Client: The target is an NTR domain-containing protein from oysters (Ostreidae). The site mixes oily aromatic rings with acidic and polar groups, so how does a minibinder cover the former while giving the latter partners to replace water?

Target sequence: MVYLCVLVGLSSMITQTLCCKCPTLTREQQFCNSDFSLVGKPVGKFLTNDKNSTVHVIQVRLFNHLPLNVGPHYIELESPISQTGCGIQLEIGHDYVFNAIFLGGIRGKITKCGWNEKWAEVPEVLRRPLLMNSIPCPEVLNPAQIEAFFDYHN

Starting binder: QNQQILRLFRKFIREFKEGDSEERKKLIEEAIKFAENSDDELLKEFAKELKKEAGKGDDFKVLRLMVRYYIRFARKNNLSYNFYELLQ

A model of the two together, with the target as the first chain:
């Protein structure tokens, strides 16, 4: 629920979208809109130089689609600190599924609008398709919706 | 073959990272031609996105686009890839 952030919308309904307001998407759609996926465990974090984002260091358990097992051992996942940036908090030591936007190097971006949650909370019906790389991604995804969701200029 | 297409994608990414500005411009044009001549709808979408970036000089955005469609093509076709090789 993001209605606690509607204070900005006092003048009009348009301005109240300045709080974190995510498109309504299924986990499959959030997966298909991301650049890469992994299962991993947060082990530490640091701030970006401008202090607007937290960079989470993730110990990778599974990277995208195995079996070649040649993915990185650690990935850095950047998340905005602010509520208006749709930042996400992570608990150290828990396995998560992450679906991130590629930022270059070993760095990706995650927000609460993407499919990023504790592995234990992922429905069993989705765990196997994710691990087997069998989640279908329809070709008719809306590009504008994707761009608004992940901010390709970051 | 889809694996050969994935290897060509990886070659585009590597050469783009290593090239100077003129080599990068030529590579963008080459990648567009390859992708738009494909029967694959994902590659046609890649070509459209590259055309939007052609001539703008935003090499970071072009590299992001190449990596994104590399991964999407691999996902669509259940292909494996080495993420570290994309970074090199």
């Amino acid at each position: 629920m993001v209605y606690l952030c509607v204070l900005v919308g006092l003048s009009s309904m348009i301005t109240q979208t300045l709080c974190c307001k995510c498109p309504t998407l299924t986990r499959e759609q959030q997966f298909c809109n991301s650049d890469f996926s992994l299962v991993g465990k947060p082990v530490g974090k640091f701030l970006t130089n401008d202090k607007n984002s937290t960079v989470h260091v993730i110990q990778v358990r599974l990277f995208n689609h195995l079996p070649l097992n040649v993915g990185p051992h650690y990935i850095e996942l950047e998340s905005p600190i602010s509520q208006t940036g749709c930042g996400i908090q992570l608990e150290i030591g828990h396995d998560y599924v992450f679906n991130a936007i590629f930022l270059g190097g070993i760095r990706g971006k995650i927000t609460k609008c993407g499919w990023n949650e504790k592995w234990a909370e992922v429905p069993e019906v989705l765990r196997r398709p994710l691990l087997m790389n069998s989640i279908p991604c329809p070709e008719v995804l809306n590009p504008a919706q994707i761009e608004a969701f992940f901010d390709y200029h970051n | 073959q889809n694996q050969q297409i994935l290897r060509l994608f990886r070659k585009f990414i590597r050469e783009f990272k290593e090239g100077d500005s003129e080599e990068r411009k030529k590579l963008i044009e080459e990648a567009i031609k390859f992708a738009e001549n494909s029967d694959d709808e994902l590659l046609k979408e890649f070509a459209k996105e590259l055309k939007k970036e052609a001539g703008k000089g935003d090499d970071f955005k072009v590299l992001r686009l190449m990596v994104r469609y590399y991964i999407r093509f691999a996902r669509k076709n259940n292909l494996s890839y080495n993420f570290y090789e994309l970074l090199q």

Consultant: Every structure and binding outcome here is computed from modelled complexes, not measured. The starting binder has no reliable placement on the target, so we begin without contacts to go on.

Client: In the first round, is it a worse binder after Arg68Leu/Ala74Gly/Phe83His?

Consultant: Yes, it is predicted to bind worse. Helix 4 loses a charge and gains a flexible glycine, while helix 5 gets a more polar ring. Neither design docks convincingly, so contacts can't explain the result.

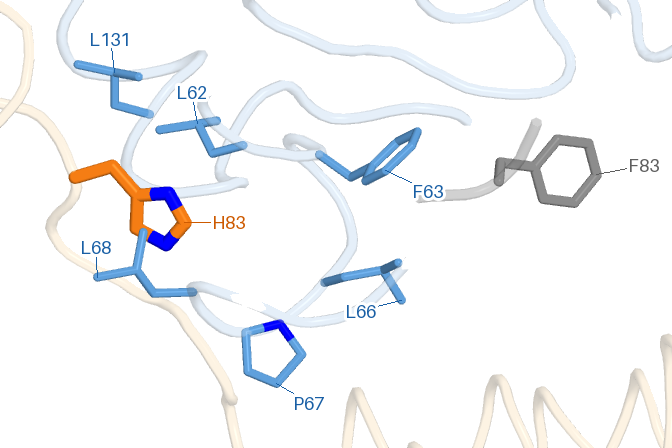
Phe83His, with the old binder laid onto the new pose, shows the old side chain in gray, the new in orange, and target residues including Phe63 and Leu66 in blue. Here and below, any dashes link polar atoms that lie close in one sampled model; the text counts only contacts that most of the models share.

Client: Would swapping the start for Glu41Asn/Asn82Asp improve our hit?

Consultant: Yes, a predicted improvement, and it becomes the running best. The binder now has a defined placement. Asn41, in helix 3, hydrogen-bonds to target Glu139, while Asp82, in a loop, makes no lasting contact. Removing repulsion between two glutamates may help, though neither change is tested alone.

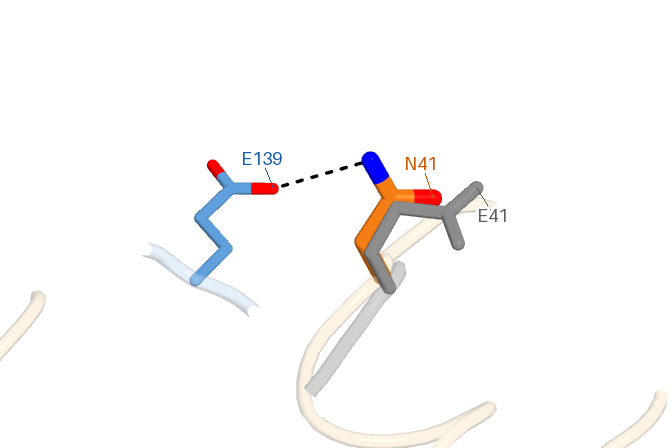
Glu41Asn is shown with target Glu139.

Client: What's the verdict on Arg68Val/Arg75Asn/Asn78Ser?

Consultant: Unfavourable, with far weaker predicted binding. In the running best's helix 4, Arg68 forms salt bridges with target Asp35 and Glu147, and Arg75 hydrogen-bonds to target Ser37, Asn64 and the Phe31 backbone. Loop residue Asn78 bonds to target Asn133. The shorter replacements probably can't reach these partners, and the placement becomes uncertain.

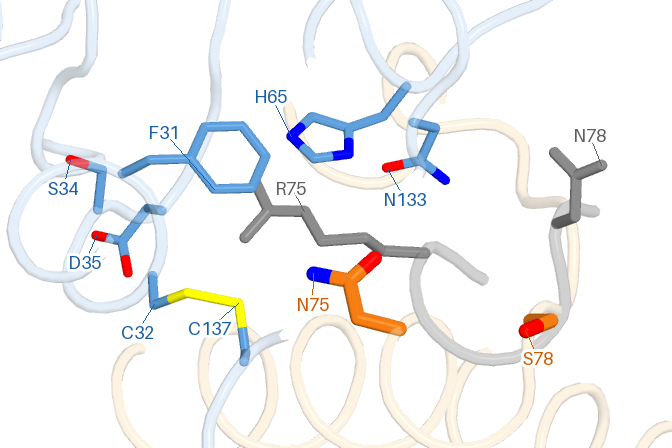
Arg75Asn/Asn78Ser is shown with target Phe31, Ser34 and Asn133.

Client: True or false: with Arg64Val/Ile71Leu/Lys76Tyr, it no longer binds as well as the running best.

Consultant: True, it is predicted to bind less well. Helix 4 gives up Arg64, which rests on target Phe102, and Lys76, which pairs with target Glu139. Its Ile71 only grazes the surface. With no trustworthy complex for the variant, I can't apportion the loss.

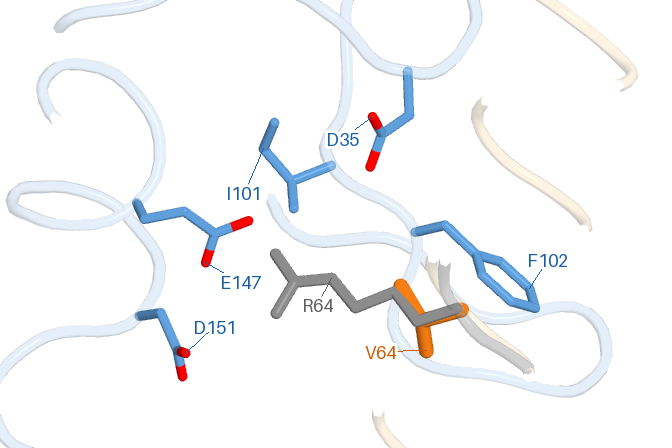
Arg64Val, laid onto the earlier pose, is shown with target Ile101 and Phe102.

Client: In what direction, if any, would Arg68Asn/Tyr84Thr move binding?

Consultant: Sharply downward in the prediction, with no settled placement. A neutral asparagine can't reproduce Arg68's salt bridges, and threonine lacks the ring that Tyr84, in helix 5, lays against target His73 and Ile106.

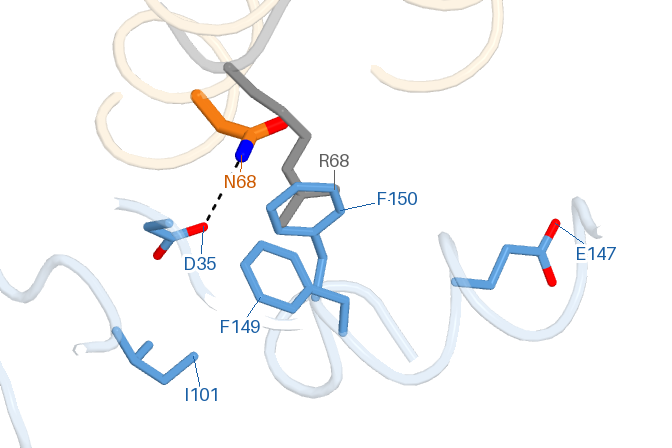
Arg68Asn is shown with target Asp35 and Glu147.

Client: Does the Arg72Asn/Leu87Phe variant hold on more tightly?

Consultant: Seemingly not; its modelled grip loosens. Arg72 in helix 4 lies against target Leu141, and Leu87 in helix 5 against target Phe102 and Gly105. Asparagine may be too short or phenylalanine too bulky, but the variant's position is too uncertain to tell.

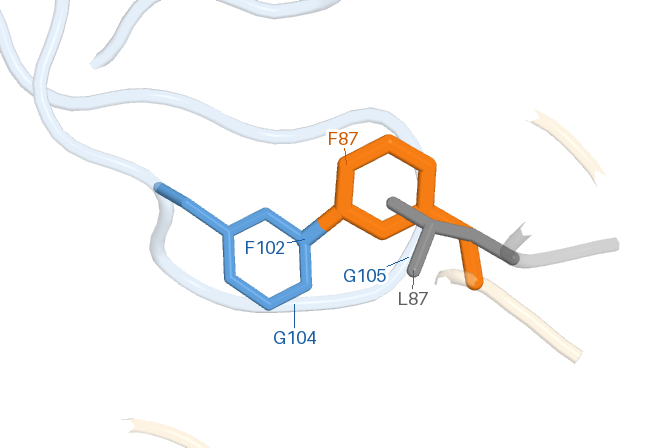
Leu87Phe is shown with target Phe102, Gly104 and Gly105.

Client: Is it a worse binder than the running best after Arg72Tyr/Lys76His?

Consultant: Yes, predicted binding is worse, and the docking is unclear. Helix 4 trades positive side chains beside target Leu141 and Glu139 for largely neutral rings, which plausibly suit this acidic neighbourhood less well.

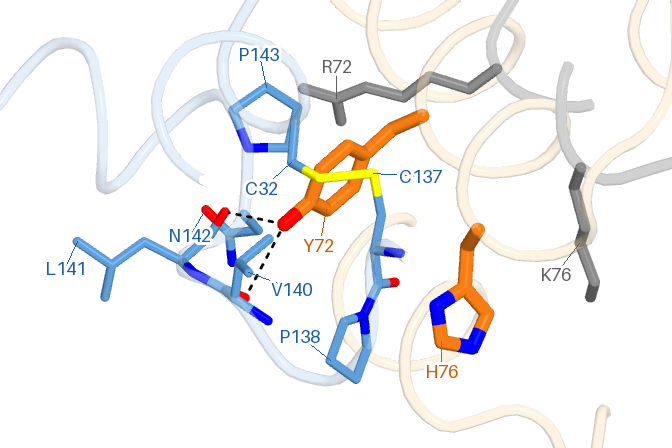
Arg72Tyr/Lys76His is shown with target Pro138, Val140 and Leu141.

Client: Would swapping the running best for Arg68Asn/Asp82Leu/Phe83Met improve our hit?

Consultant: No, a predicted setback, with no dependable placement. Binder Asp82 has no stable contact to lose, but Arg68's charge goes again, along with the Phe83 ring that meets target Phe36, Phe63 and Ile75.

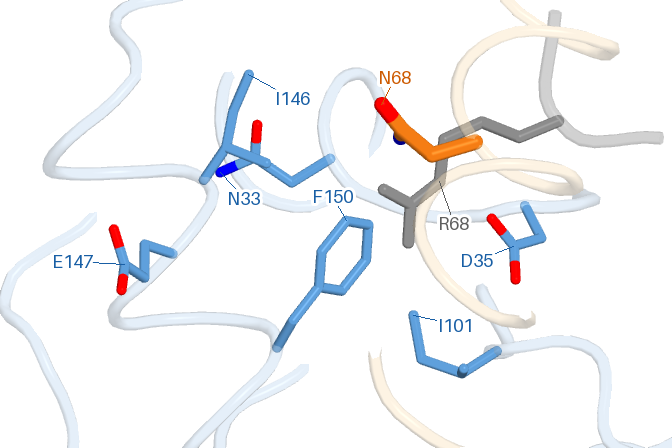
Arg68Asn is shown with target Asp35, Glu147 and Phe150.

Client: What's the verdict on Gln3Glu/Arg64Glu/Arg75Lys?

Consultant: Unfavourable, with much weaker computed binding and an unresolved interface. Gln3, in helix 1, has no regular target partner. Glutamate at binder position 64 reverses a charge facing an acidic site, and lysine could alter Arg75's hydrogen bonds. This round can't separate those effects.

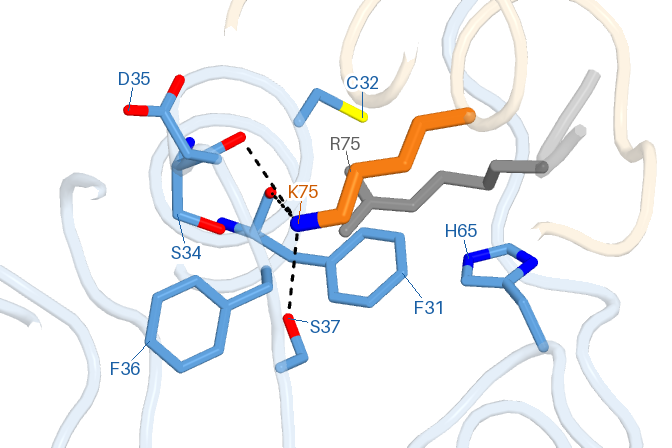
Arg75Lys is shown with target Phe31, Ser34 and Ser37.

Client: True or false: with Phe60Glu/Arg72Lys/Tyr81Ile, it no longer matches the running best.

Consultant: True, it is expected to bind less well. Phe60 in helix 4 covers target Leu103 and Gly104, while loop residue Tyr81 touches target Phe63 and hydrogen-bonds to target Asn64. Both rings go, and the side chain facing target Leu141 shortens. What replaces those contacts is unclear.

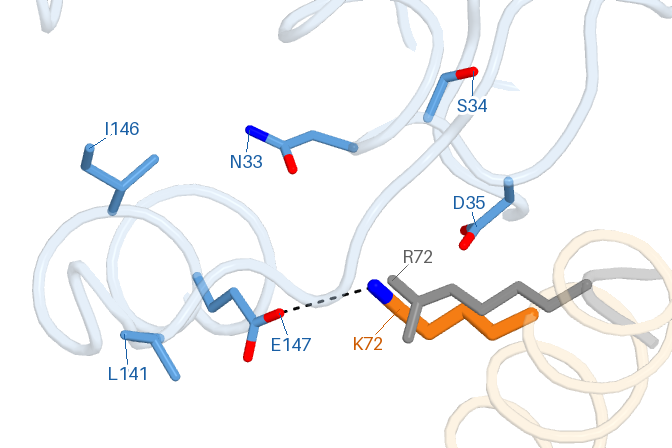
Arg72Lys is shown with target Asp35 and Leu141.

Client: Which way, if any, would Arg64Lys/Arg72Lys move binding?

Consultant: Downward, by prediction, and the binder loses its defined placement. Both charges are preserved, so charge alone seems insufficient. Arginine's flat guanidinium group may lie better against target Phe102 or Leu141 than lysine's compact tip.

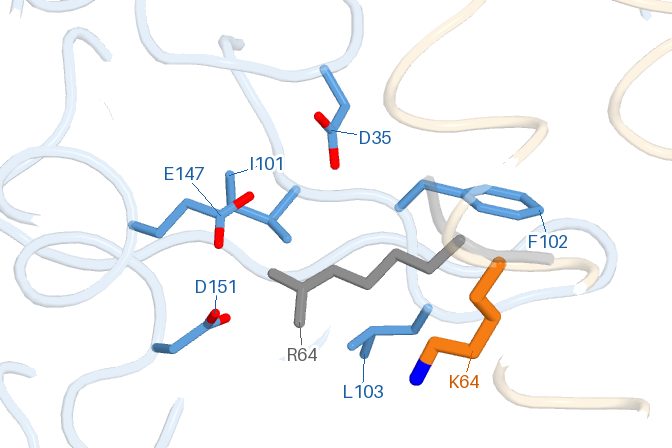
Arg64Lys is shown with target Phe102 and Leu103.

Client: Does the Glu45Trp/Arg68Lys/Arg72Phe variant hold on more tightly?

Consultant: Seemingly not; its predicted grip loosens, and it has no clear seat. Glu45 in helix 3 only brushes target Val140 and Pro143. The new rings may fit poorly, or lysine may miss the geometry of Arg68's salt bridges.

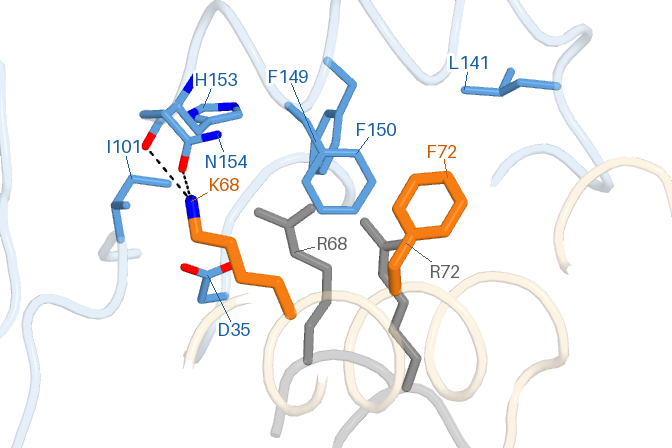
Arg68Lys/Arg72Phe is shown with target Asp35, Leu141 and Phe150.

Client: Is it a worse binder after Arg68Gln/Leu79Ser/Phe83Val?

Consultant: Yes, far worse in the prediction, with no credible docking. Loop residue Leu79 only skims target Leu66, so the likelier costs are losing Arg68's salt bridges and shrinking the hydrophobic side chain at binder position 83.

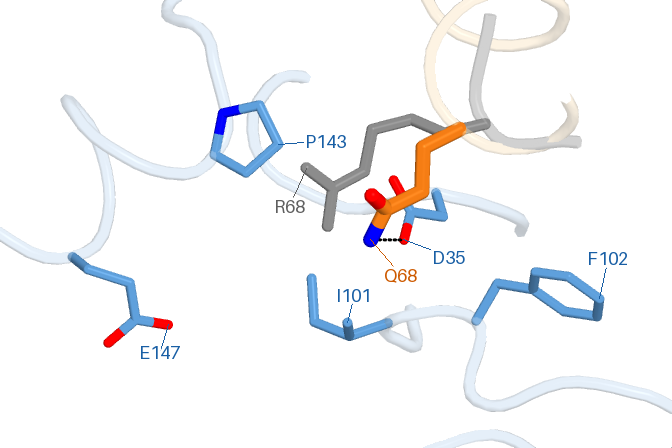
Arg68Gln is shown with target Asp35, Phe102 and Glu147.

Client: Would swapping the running best for Asn41Pro/Glu45Gln/Tyr84Trp improve our hit?

Consultant: Yes, a predicted improvement, and all three changes carry forward. Pro41 gives up the hydrogen bond but nestles against target Glu139 and Val140. Gln45 grazes target Pro143, and Trp84 keeps contact with target Ile106. Meanwhile binder Lys76 loses its salt bridge, and binder Phe60 leaves target Leu103. Less negative charge or a broader ring might help, but the contacts don't clearly explain the gain.

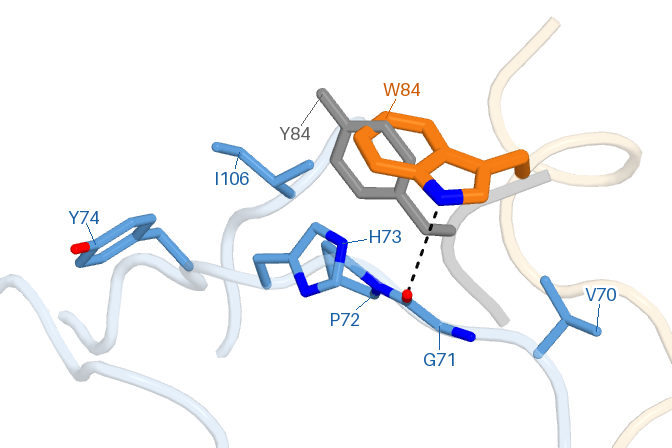
Tyr84Trp is shown with target Pro72, His73 and Ile106.

Client: What's the verdict on Ile71Leu/Arg75Lys/Phe83Tyr?

Consultant: Favourable: predicted binding improves greatly, making this the running best. Where Ile71 only brushes target Asp35, Leu71 sits against target Phe102. Lys75 keeps the arginine's bonds to target Phe31 and Asn133 and adds hydrogen bonds to target Ser34 and Ser37. Tyr83 stays on target Phe63, meets target Pro72, and bonds to the target backbone at Gly105 through its hydroxyl and at Val70 through its own backbone. Elsewhere, binder Arg68 gains target Phe102, while binder Arg72 leaves target Leu141.

Ile71Leu and Arg75Lys both appear in earlier losing combinations, so a change can't be judged apart from its companions, and none gets sole credit here.

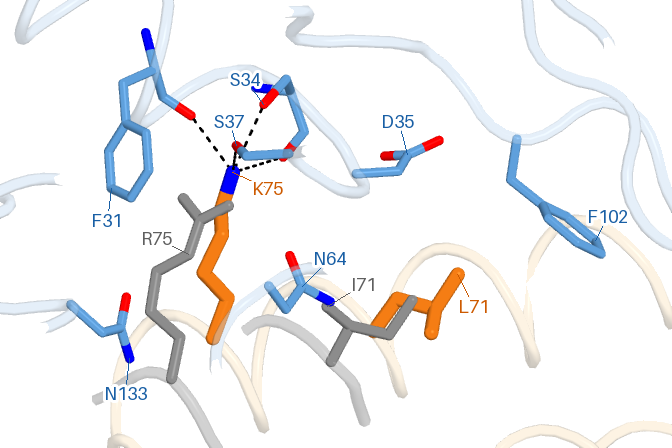
Arg75Lys/Ile71Leu is shown with target Phe31, Ser34, Ser37 and Phe102.

Client: True or false: with Glu49Ala/Tyr81Ile/Leu87Val, it no longer binds as well as the running best.

Consultant: True, it is predicted to bind far less well. Position 49 in helix 3 has no persistent contact either way. Ile81 still touches target Leu66 but lacks tyrosine's hydrogen bond to target Asn64, and the shorter Val87 loses target Phe102. Binder Lys75 and Tyr83 also lose backbone hydrogen bonds, suggesting that the loosening spreads.

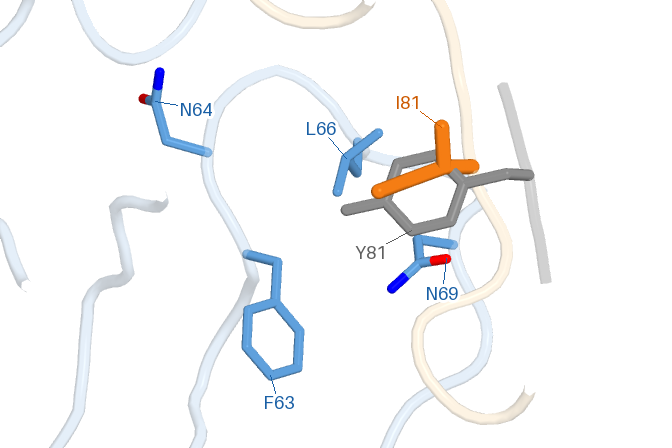
Tyr81Ile is shown with target Asn64 and Leu66.

Client: In what direction, if any, would Arg64Val/Val67Gly/Leu87Val move binding?

Consultant: Steeply downward, as modelled. All three original side chains press on target Phe102, and glycine may also destabilise helix 4. The binder adopts a different position: Val64 meets target Phe36 and Phe102, Gly67 skims target His65 and Leu66, and Val87 moves to target Leu68. The original cluster probably helps fix the orientation.

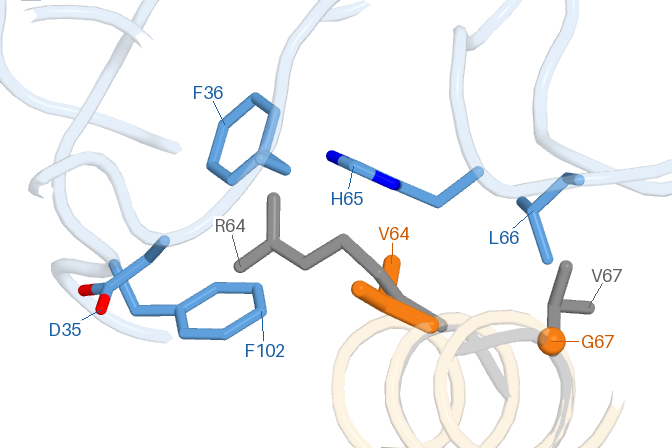
Arg64Val/Val67Gly, with the old binder laid onto the new pose, is shown with target Phe36, His65 and Phe102.

Client: Does the Tyr83Ala/Trp84Tyr/Leu87Gln variant hold on more tightly?

Consultant: Seemingly not; its computed grip loosens greatly. Ala83 loses tyrosine's hydrogen bonds and close packing, Tyr84 doesn't keep tryptophan's hold on target Gly71, Pro72 and Ile106, and polar Gln87 makes only glancing contacts. Binder Leu86 picks up target Phe63, Phe102 and Ile106, apparently without compensating.

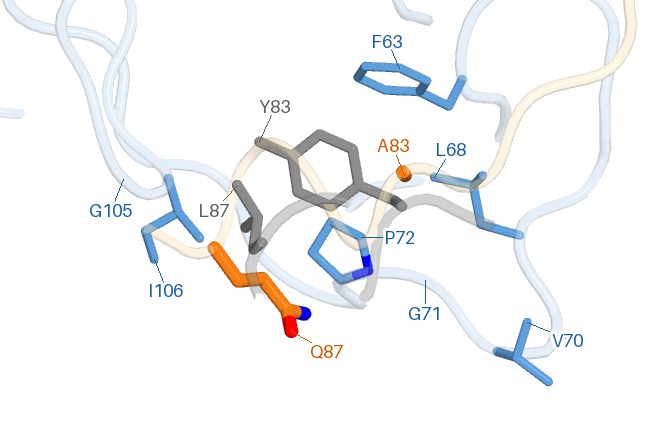
Tyr83Ala/Leu87Gln is shown with target Phe63, Pro72 and Gly105.

Client: Which design comes out best overall?

Consultant: The one carrying Glu41Pro/Glu45Gln/Ile71Leu/Arg75Lys/Asn82Asp/Phe83Tyr/Tyr84Trp. It is predicted to bind far better than the start, with a confidently modelled interface.

Final binder: QNQQILRLFRKFIREFKEGDSEERKKLIEEAIKFAENSDDPLLKQFAKELKKEAGKGDDFKVLRLMVRYYLRFAKKNNLSYDYWELLQ

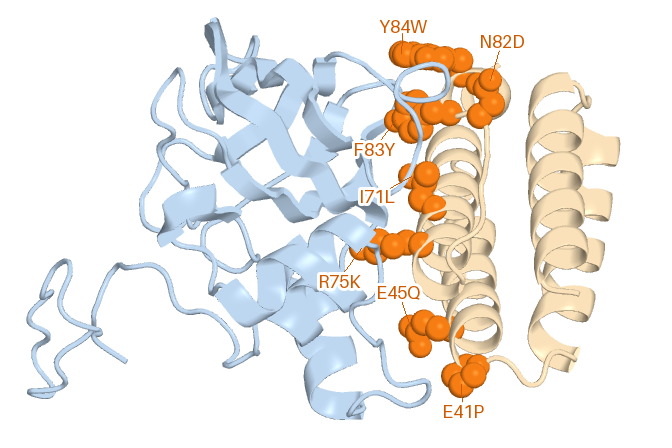
The whole final complex shows the target in pale blue, the binder in pale orange, and side chains that differ from the start as orange spheres.

Client: So what does this target want from a binder?

Consultant: The predictions favour a positively charged helix 4, although every lesson is inferred from combined changes. In the final complex, binder Arg68 and Arg72 form salt bridges with target Asp35 while lying against target Phe102 and Phe150 respectively. Arginine can serve acids and rings at once. Binder Lys75 donates hydrogen bonds to target Phe31, Ser34 and Ser37, and binder Asn78 bonds to target Asn133.

They also favour surrounding target Phe102 with binder Arg64, Val67, Leu71 and Leu87. Binder positions 81 and 83 suit tyrosines, which both pack and hydrogen-bond, and position 84 suits a broad tryptophan ring. Beside target Glu139, a neutral residue at binder position 41 appears preferable.

The predictions disfavour combinations that replace binder Arg64, Arg68 or Arg72, even with lysine, that strip the rings from binder positions 81, 83 or 84, or that exchange binder Leu87 for something smaller, bulkier or polar.